# Antibody substitutions at the surface of Corynebacterium glutaredoxin

The antibody Fv covered a surface of Corynebacterium glutaredoxin made of several strands, a neighboring helix and loops, where hydrophobic side chains lay among charged ones. All structures were computed rather than measured, and each change in binding reflects how a prediction model judged that variant's interface.

Target: MRTVELMVRQGCGSCVRVEGEVRRVVDKHEALMRVVDVDTDPELALEYGDRVPVVVIDGDEFACWEVDADELDAELRR

Starting design: VH: QVQLVQSGAEVKKPGASVKVSCKASGYTSTSYLMNWMRQAPGQGLEWMGWIDPQNGETKYADKFQGRVTFTLDTSISTAYMELSRLRSDDTAVYYCARFRIIKGALDYWGQGTLVTVSS VL: DVVMTQSPLSLPVTLGQPASISCRSSQSLLSSSGNAKLHWYLQKPGQSPQLLIYKASNRFSGVPDRFSGSGSGTDFTLKISRVEAEDVGVYYCMQSLDLLITFGQGTKLEIK

A model of the two together, with the target as the first chain:
Amino acid sequence: MRTVELMVRQGCGSCVRVEGEVRRVVDKHEALMRVVDVDTDPELALEYGDRVPVVVIDGDEFACWEVDADELDAELRR
Amino acid sequence: QVQLVQSGAEVKKPGASVKVSCKASGYTSTSYLMNWMRQAPGQGLEWMGWIDPQNGETKYADKFQGRVTFTLDTSISTAYMELSRLRSDDTAVYYCARFRIIKGALDYWGQGTLVTVSS
Amino acid sequence: DVVMTQSPLSLPVTLGQPASISCRSSQSLLSSSGNAKLHWYLQKPGQSPQLLIYKASNRFSGVPDRFSGSGSGTDFTLKISRVEAEDVGVYYCMQSLDLLITFGQGTKLEIK
């Protein structure tokens, strides 16, 4: 089972939009989706805070700021 | 500071159930999976499964499927593991540990709960 | 299930000497990005396990630099450059591919 995490921050408008886009793709697959507020962990805030939203698949960064739905769908089929 | 504090030791008879608690503090629980492991006396570590506090989703190791149940009480930041139809070979120390998916590892562990199953 | 095999299972070492522990997996632990989902733990006598190395080679916070991890794919190694008395305990490798966890059998490190 694949895991998709979206790294986000409070007050990030593009994070809200990208979450909706990611969720629509993920719902077509048997995958776990999680939304992670980077400010709950100083290490996440340091690594991702300036680049939210970040799409992380199985613990590895896939895309930041924007995500291509077809590329995400192809990745989740693998 | 991250802490996982587990309930105290238990003595059970074969056929009973046990419910071990794990109270989390010092971090945002919905950012991590809660995992359960056990360790029989003198033996290695054995993974039992996880629960996602964000959505209540669970995964059980095949060996325990049908005998183990993970639950949450989010109002007190506490996870529970219940193991039913206990046998003497379920005697073990049971651990909770949090899992950060991005690191891929169990970074903080509870102190362990000894469950003894004897007739 | 992914099977993890450690060697040796018992490792007597002289203080100040290096130690090496091997871990092999029944299948590749590499993610699509090339990160290995292999981790190392130490369980000191009477304690809970503690994380030493995550993703094959990354030291966890507070872990001394005498501990190092290496390897990829199916073959992994934990090294201790100079064993100290506080390093006594049982070492476990762990894989977490697909959020399914398995541990190696453990390697008991003792001072001889």

Residues are numbered sequentially along each chain, not by an antibody scheme. Each design added two substitutions to the best design so far and was compared with it.

## Lysine in place of heavy-chain Glu57, proline in place of heavy-chain Ile101

Glu57 rested against target Leu32, and Ile101 against target strand residues Thr3 and Glu5. Computed binding went up, and both substitutions were kept. Lysine only grazed the target, while proline retained isoleucine's partners and added target Arg34. Heavy-chain Ile102 gained a backbone hydrogen bond to target Glu5, suggesting that proline's rigid ring shaped CDR-H3 favorably.

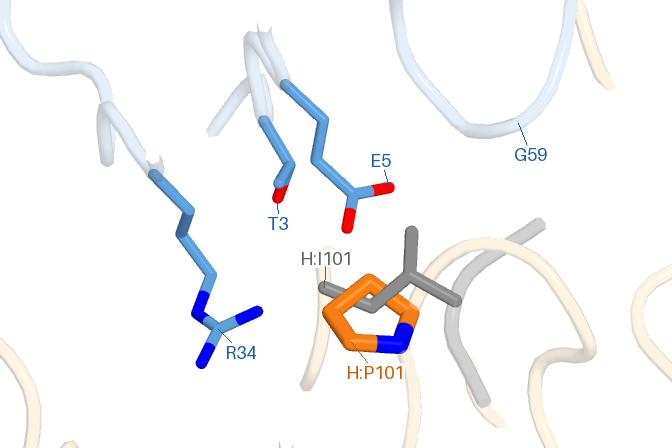
Proline (orange) in place of heavy-chain Ile101 (gray), with target Thr3, Glu5 and Arg34 (blue). Throughout, dashed lines are the polar contacts of just the one model drawn; the text follows the consensus of the predictions, so the two can differ.

## Asparagine in place of heavy-chain Pro101, tyrosine in place of light-chain Leu99

Pro101 touched target Thr3, Glu5 and Arg34, and Leu99 shared Thr3. Predicted binding held about level, and the pair was dropped. Both new residues hydrogen-bonded to target Glu5, perhaps offsetting its lost bond to heavy-chain Ile102.

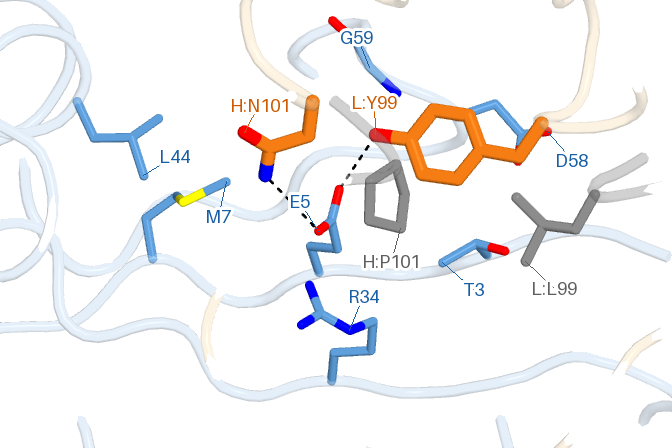
Heavy-chain Asn101 and light-chain Tyr99, with target Thr3, Glu5 and Gly59.

## Histidine in place of heavy-chain Pro101, tyrosine in place of light-chain Lys37

Pro101 lay on the target's strands, and Lys37 hydrogen-bonded to the backbone of target Asp58. The pair was predicted to destabilize the complex. Tyrosine preserved that bond, but histidine lacked proline's contact with target Arg34 and may have fitted less snugly.

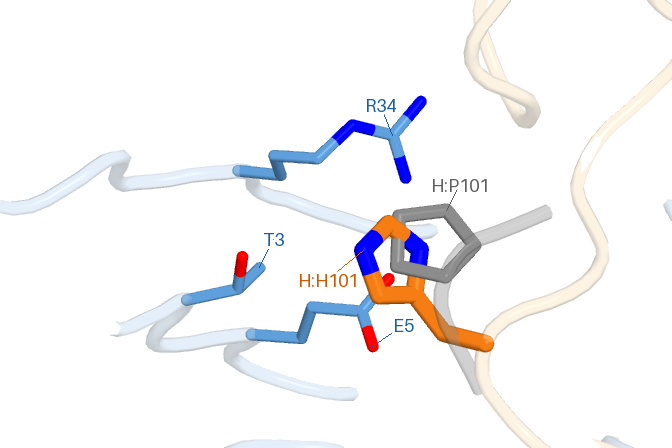
Heavy-chain His101, with target Thr3, Glu5 and Arg34.

## Phenylalanine in place of heavy-chain Leu33, glutamate in place of light-chain Asp98

Leu33 contacted target Leu32 and Arg34, while Asp98 brushed target Met1. Computed binding was essentially unchanged, and neither substitution was kept. Phenylalanine had the same partners as leucine and glutamate scarcely reached the target, which probably left little to gain.

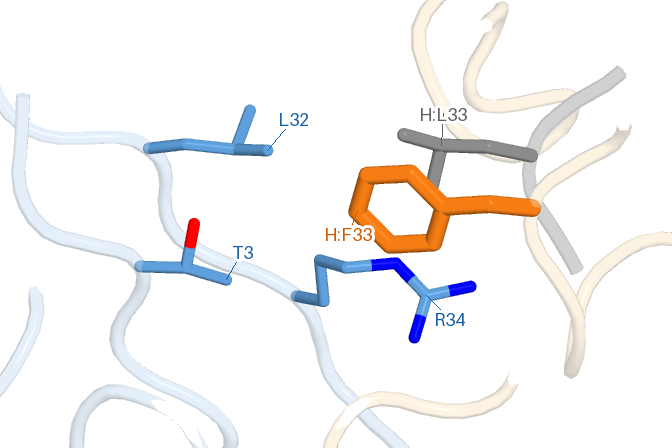
Heavy-chain Phe33, with target Leu32 and Arg34.

## Valine in place of heavy-chain Thr28, phenylalanine in place of heavy-chain Ser29

Thr28 skimmed target Thr40, and Ser29 had no lasting partner. This pair was predicted to stabilize the complex and was carried forward. Neither new residue steadily touched the target, so their contacts did not explain the gain. An indirect effect through the shape of CDR-H1 was possible.

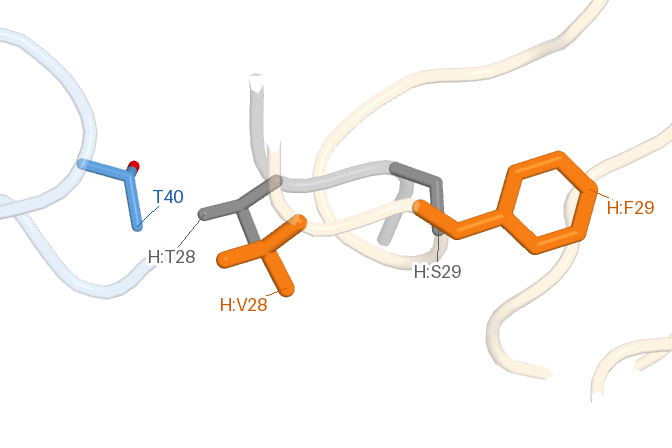
Heavy-chain Val28 and Phe29, with target Thr40.

## Isoleucine in place of heavy-chain Val28, aspartate in place of heavy-chain Pro101

Val28 lacked a regular contact, whereas Pro101 met target Thr3, Glu5 and Arg34. Computed binding went down. Isoleucine reached target Thr40, but aspartate sat near target Glu5, and the two acids probably repelled each other.

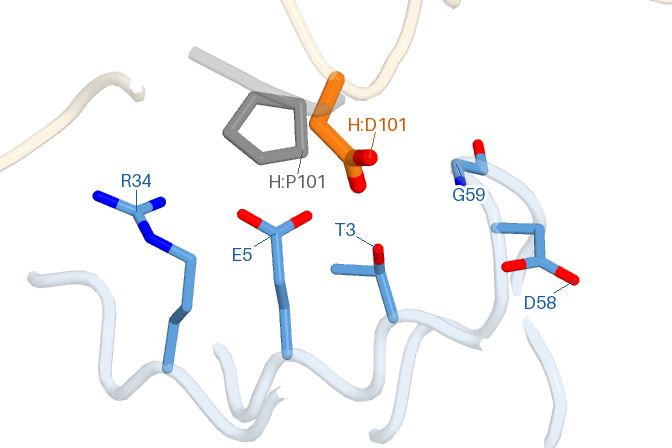
Heavy-chain Asp101, with target Glu5 and Gly59.

## Tyrosine in place of heavy-chain Thr30, leucine in place of heavy-chain Gln54

The backbone of Thr30 hydrogen-bonded to target Arg34, and Gln54 to the backbone of target Val35. Predicted binding fell sharply. Tyrosine kept the first bond, but leucine's nonpolar side chain could not make the second. That loss likely contributed, along with reduced packing by nearby heavy-chain Asp52.

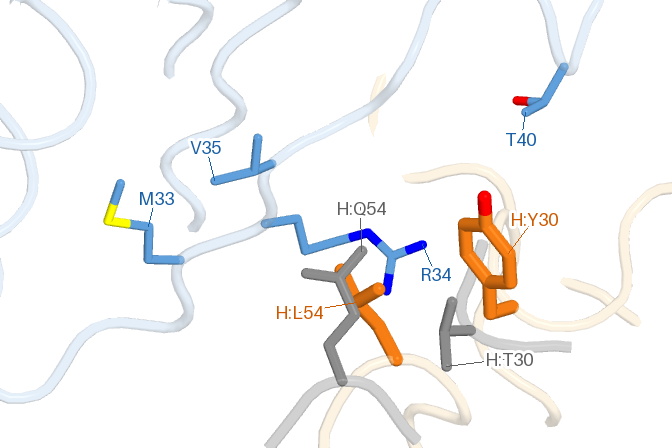
Heavy-chain Tyr30 and Leu54, with target Arg34 and Val35.

## Valine in place of heavy-chain Pro101, methionine in place of light-chain Leu99

Both old residues touched target Thr3, and Pro101 also reached target Glu5 and Arg34. The modelled complex became less stable. Methionine kept leucine's contact, while valine exchanged target Arg34 for Asp58. Losing proline's backbone restraint may have mattered, although the design with asparagine there had held level.

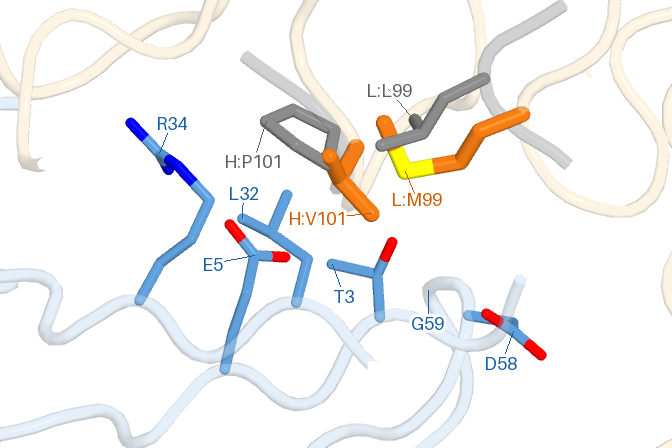
Heavy-chain Val101 and light-chain Met99, with target Thr3, Glu5 and Asp58.

## Glutamate in place of heavy-chain Asp52, histidine in place of light-chain Ser31

Asp52 formed a salt bridge with target Arg34, and Ser31 hydrogen-bonded to target Asp60. Computed binding went far down, and the antibody could not be placed reliably. Both sites may need short side chains, but the new contacts were unknown.

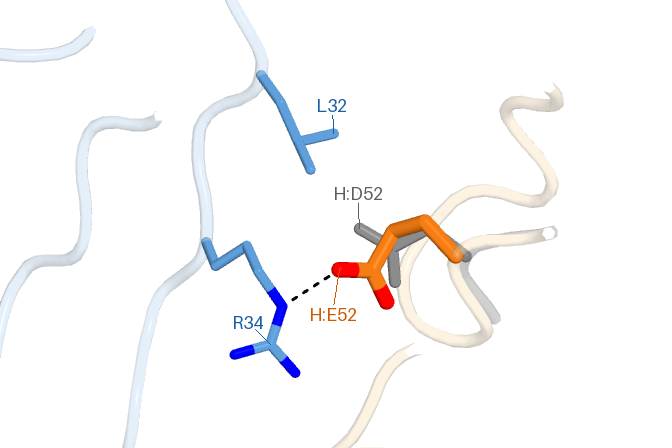
The site of glutamate in place of heavy-chain Asp52, with target Leu32 and Arg34.

## Lysine in place of light-chain Ser32, tryptophan in place of light-chain Leu99

Ser32 hydrogen-bonded to target Asp60 through both backbone and side chain, and Leu99 leaned on target Thr3. The substitutions were predicted to destabilize the complex severely. No dependable arrangement emerged, so crowding by the larger residues remained a guess.

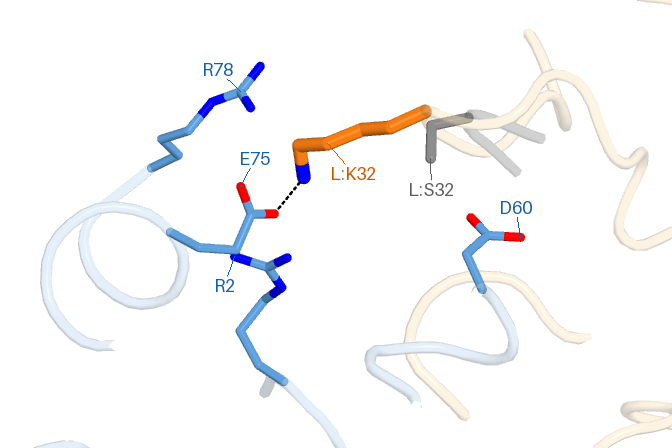
The site of lysine in place of light-chain Ser32, with target Arg2, Asp60, Glu75 and Arg78.

## Leucine in place of heavy-chain Ile102, methionine in place of light-chain Asp98

Ile102 touched target Met7 and Leu44, with its backbone bonded to target Glu5. Asp98 lay near the like-charged target Asp58. Computed binding declined. Methionine removed that charge pairing and met target Arg2, but leucine traded target Met7 and Glu5 for Tyr48 and Gly59, possibly a poorer fit for its different branching.

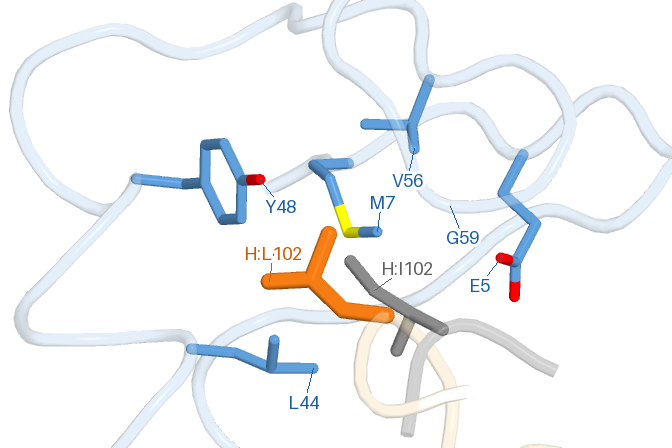
Heavy-chain Leu102, with target Glu5, Met7, Leu44 and Tyr48.

## Tyrosine in place of heavy-chain Ser31, asparagine in place of light-chain Leu99

Ser31 made a backbone hydrogen bond to target Arg34, and Leu99 contacted target Thr3. A large loss of binding was predicted, with the antibody's position too uncertain to assign contacts. Tyrosine's bulk or asparagine's polarity could have been responsible.

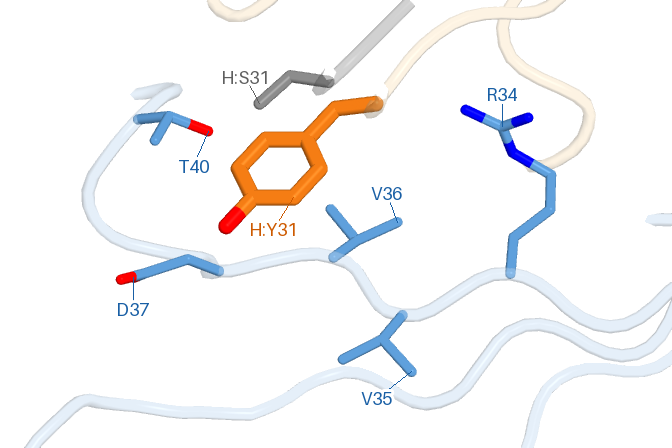
The site of tyrosine in place of heavy-chain Ser31, with target Arg34 and Thr40.

## Methionine in place of heavy-chain Leu33, serine in place of heavy-chain Arg100

Leu33 touched target Arg34. Arg100 formed a salt bridge with target Asp41 and contacted target Thr40 and Leu44, but also lay near Arg34's positive charge. Computed binding went up, and both substitutions were retained.

The antibody shifted, with methionine spanning target Thr3, Leu32 and Arg34 and serine making no persistent contact. Heavy-chain Ser31 and Tyr32 now hydrogen-bonded to target Thr40 and Asp41, respectively. Broader packing, relief of repulsion or both may have outweighed the lost bridge.

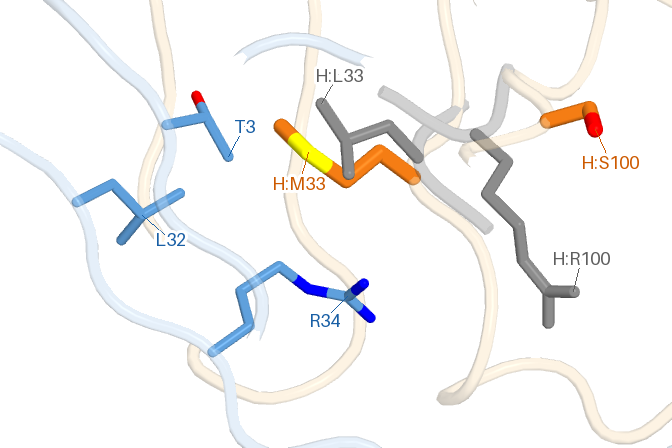
Heavy-chain Met33 and Ser100, with target Thr3, Leu32 and Arg34 and the old binder laid onto the new pose.

## Tyrosines in place of heavy-chain Lys57 and Arg98

Lys57 lay against target Leu32, and Arg98 formed a salt bridge with Glu43 on the target's helix. The predicted complex was much less stable. Tyr57 kept its predecessor's contact but Tyr98 found no steady partner, making the lost bridge the likelier cause.

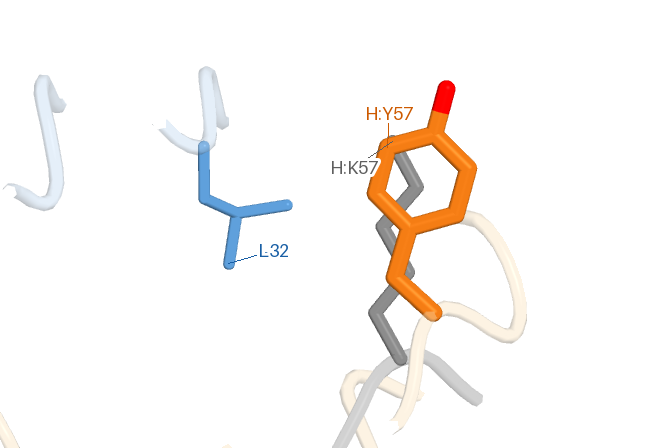
Heavy-chain Tyr57, with target Leu32.

## Leucine in place of heavy-chain Asp52, lysine in place of heavy-chain Ile102

Asp52 paired with target Arg34, while Ile102 nestled among target Glu43, Leu44, Glu47 and Tyr48. Computed binding dropped steeply, leaving no trustworthy structure. Leucine cannot form a salt bridge, and lysine may have suited the partly hydrophobic helix patch poorly despite the acids nearby.

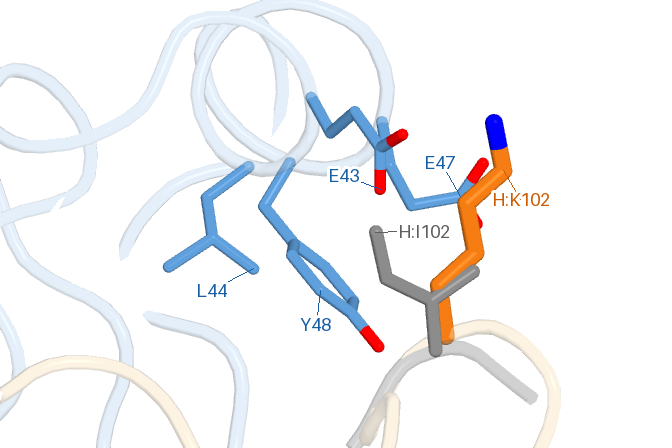
The site of lysine in place of heavy-chain Ile102, with target Glu43, Leu44, Glu47 and Tyr48.

## Asparagine in place of heavy-chain Phe99, threonine in place of light-chain Asn35

Phe99 covered target Gly59, and Asn35 both touched and hydrogen-bonded to target Asp60. The pair was predicted to destabilize the complex greatly. The antibody moved, Asn99 had no stable contact, and Thr35 kept only the hydrogen bond. Lost packing against this target loop plausibly loosened the interface.

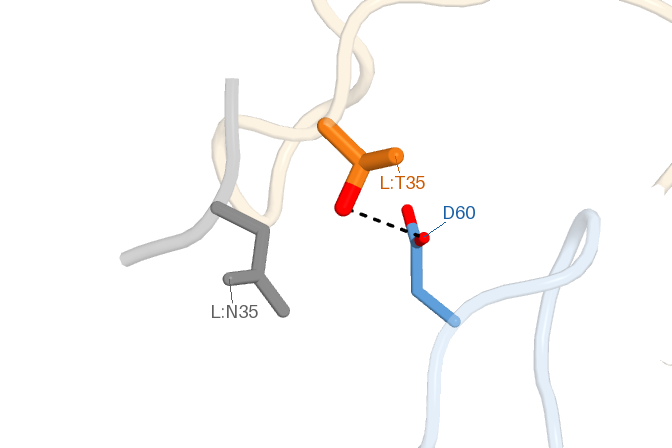
Light-chain Thr35, with target Asp60.

## The final design and what the predictions favor

The best design overall carried heavy-chain Val28, Phe29, Met33, Lys57, Ser100 and Pro101, with the light chain unchanged. Its computed binding was far above that of the starting design.

Final design: VH: QVQLVQSGAEVKKPGASVKVSCKASGYVFTSYMMNWMRQAPGQGLEWMGWIDPQNGKTKYADKFQGRVTFTLDTSISTAYMELSRLRSDDTAVYYCARFSPIKGALDYWGQGTLVTVSS VL: DVVMTQSPLSLPVTLGQPASISCRSSQSLLSSSGNAKLHWYLQKPGQSPQLLIYKASNRFSGVPDRFSGSGSGTDFTLKISRVEAEDVGVYYCMQSLDLLITFGQGTKLEIK

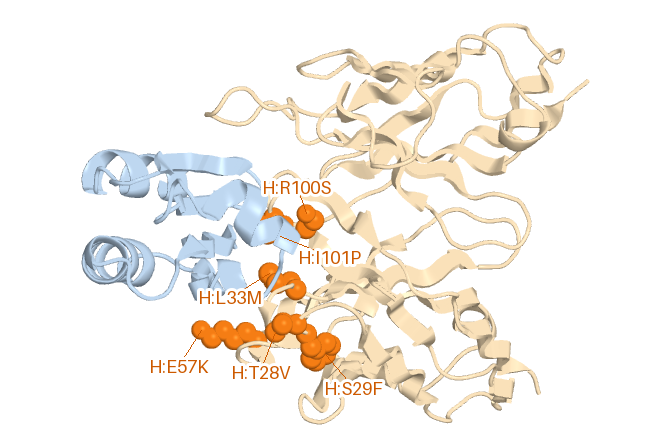
The final complex, with the target pale blue, the binder pale orange and the substituted side chains as orange spheres.

Because substitutions came in pairs, preferences at single positions remain inferences. Along the target's strands, the predictions favor a short acid at heavy-chain 52 facing target Arg34, a hydrogen-bonding side chain at heavy-chain 54 and a hydrophobic one at heavy-chain 33. No design replacing heavy-chain Pro101 improved on it. At the target's helix, they favor heavy-chain Arg98 for charge pairing and Ile102 for packing. At the target's Gly59 and Asp60 loop, they favor aromatic heavy-chain Phe99 and small polar residues at light-chain 31, 32 and 35.

They disfavor an acid beside target Glu5, possibly a positive charge near target Arg34, and larger side chains replacing the hydrogen-bonding serines at heavy-chain 31 and light-chain 31 and 32.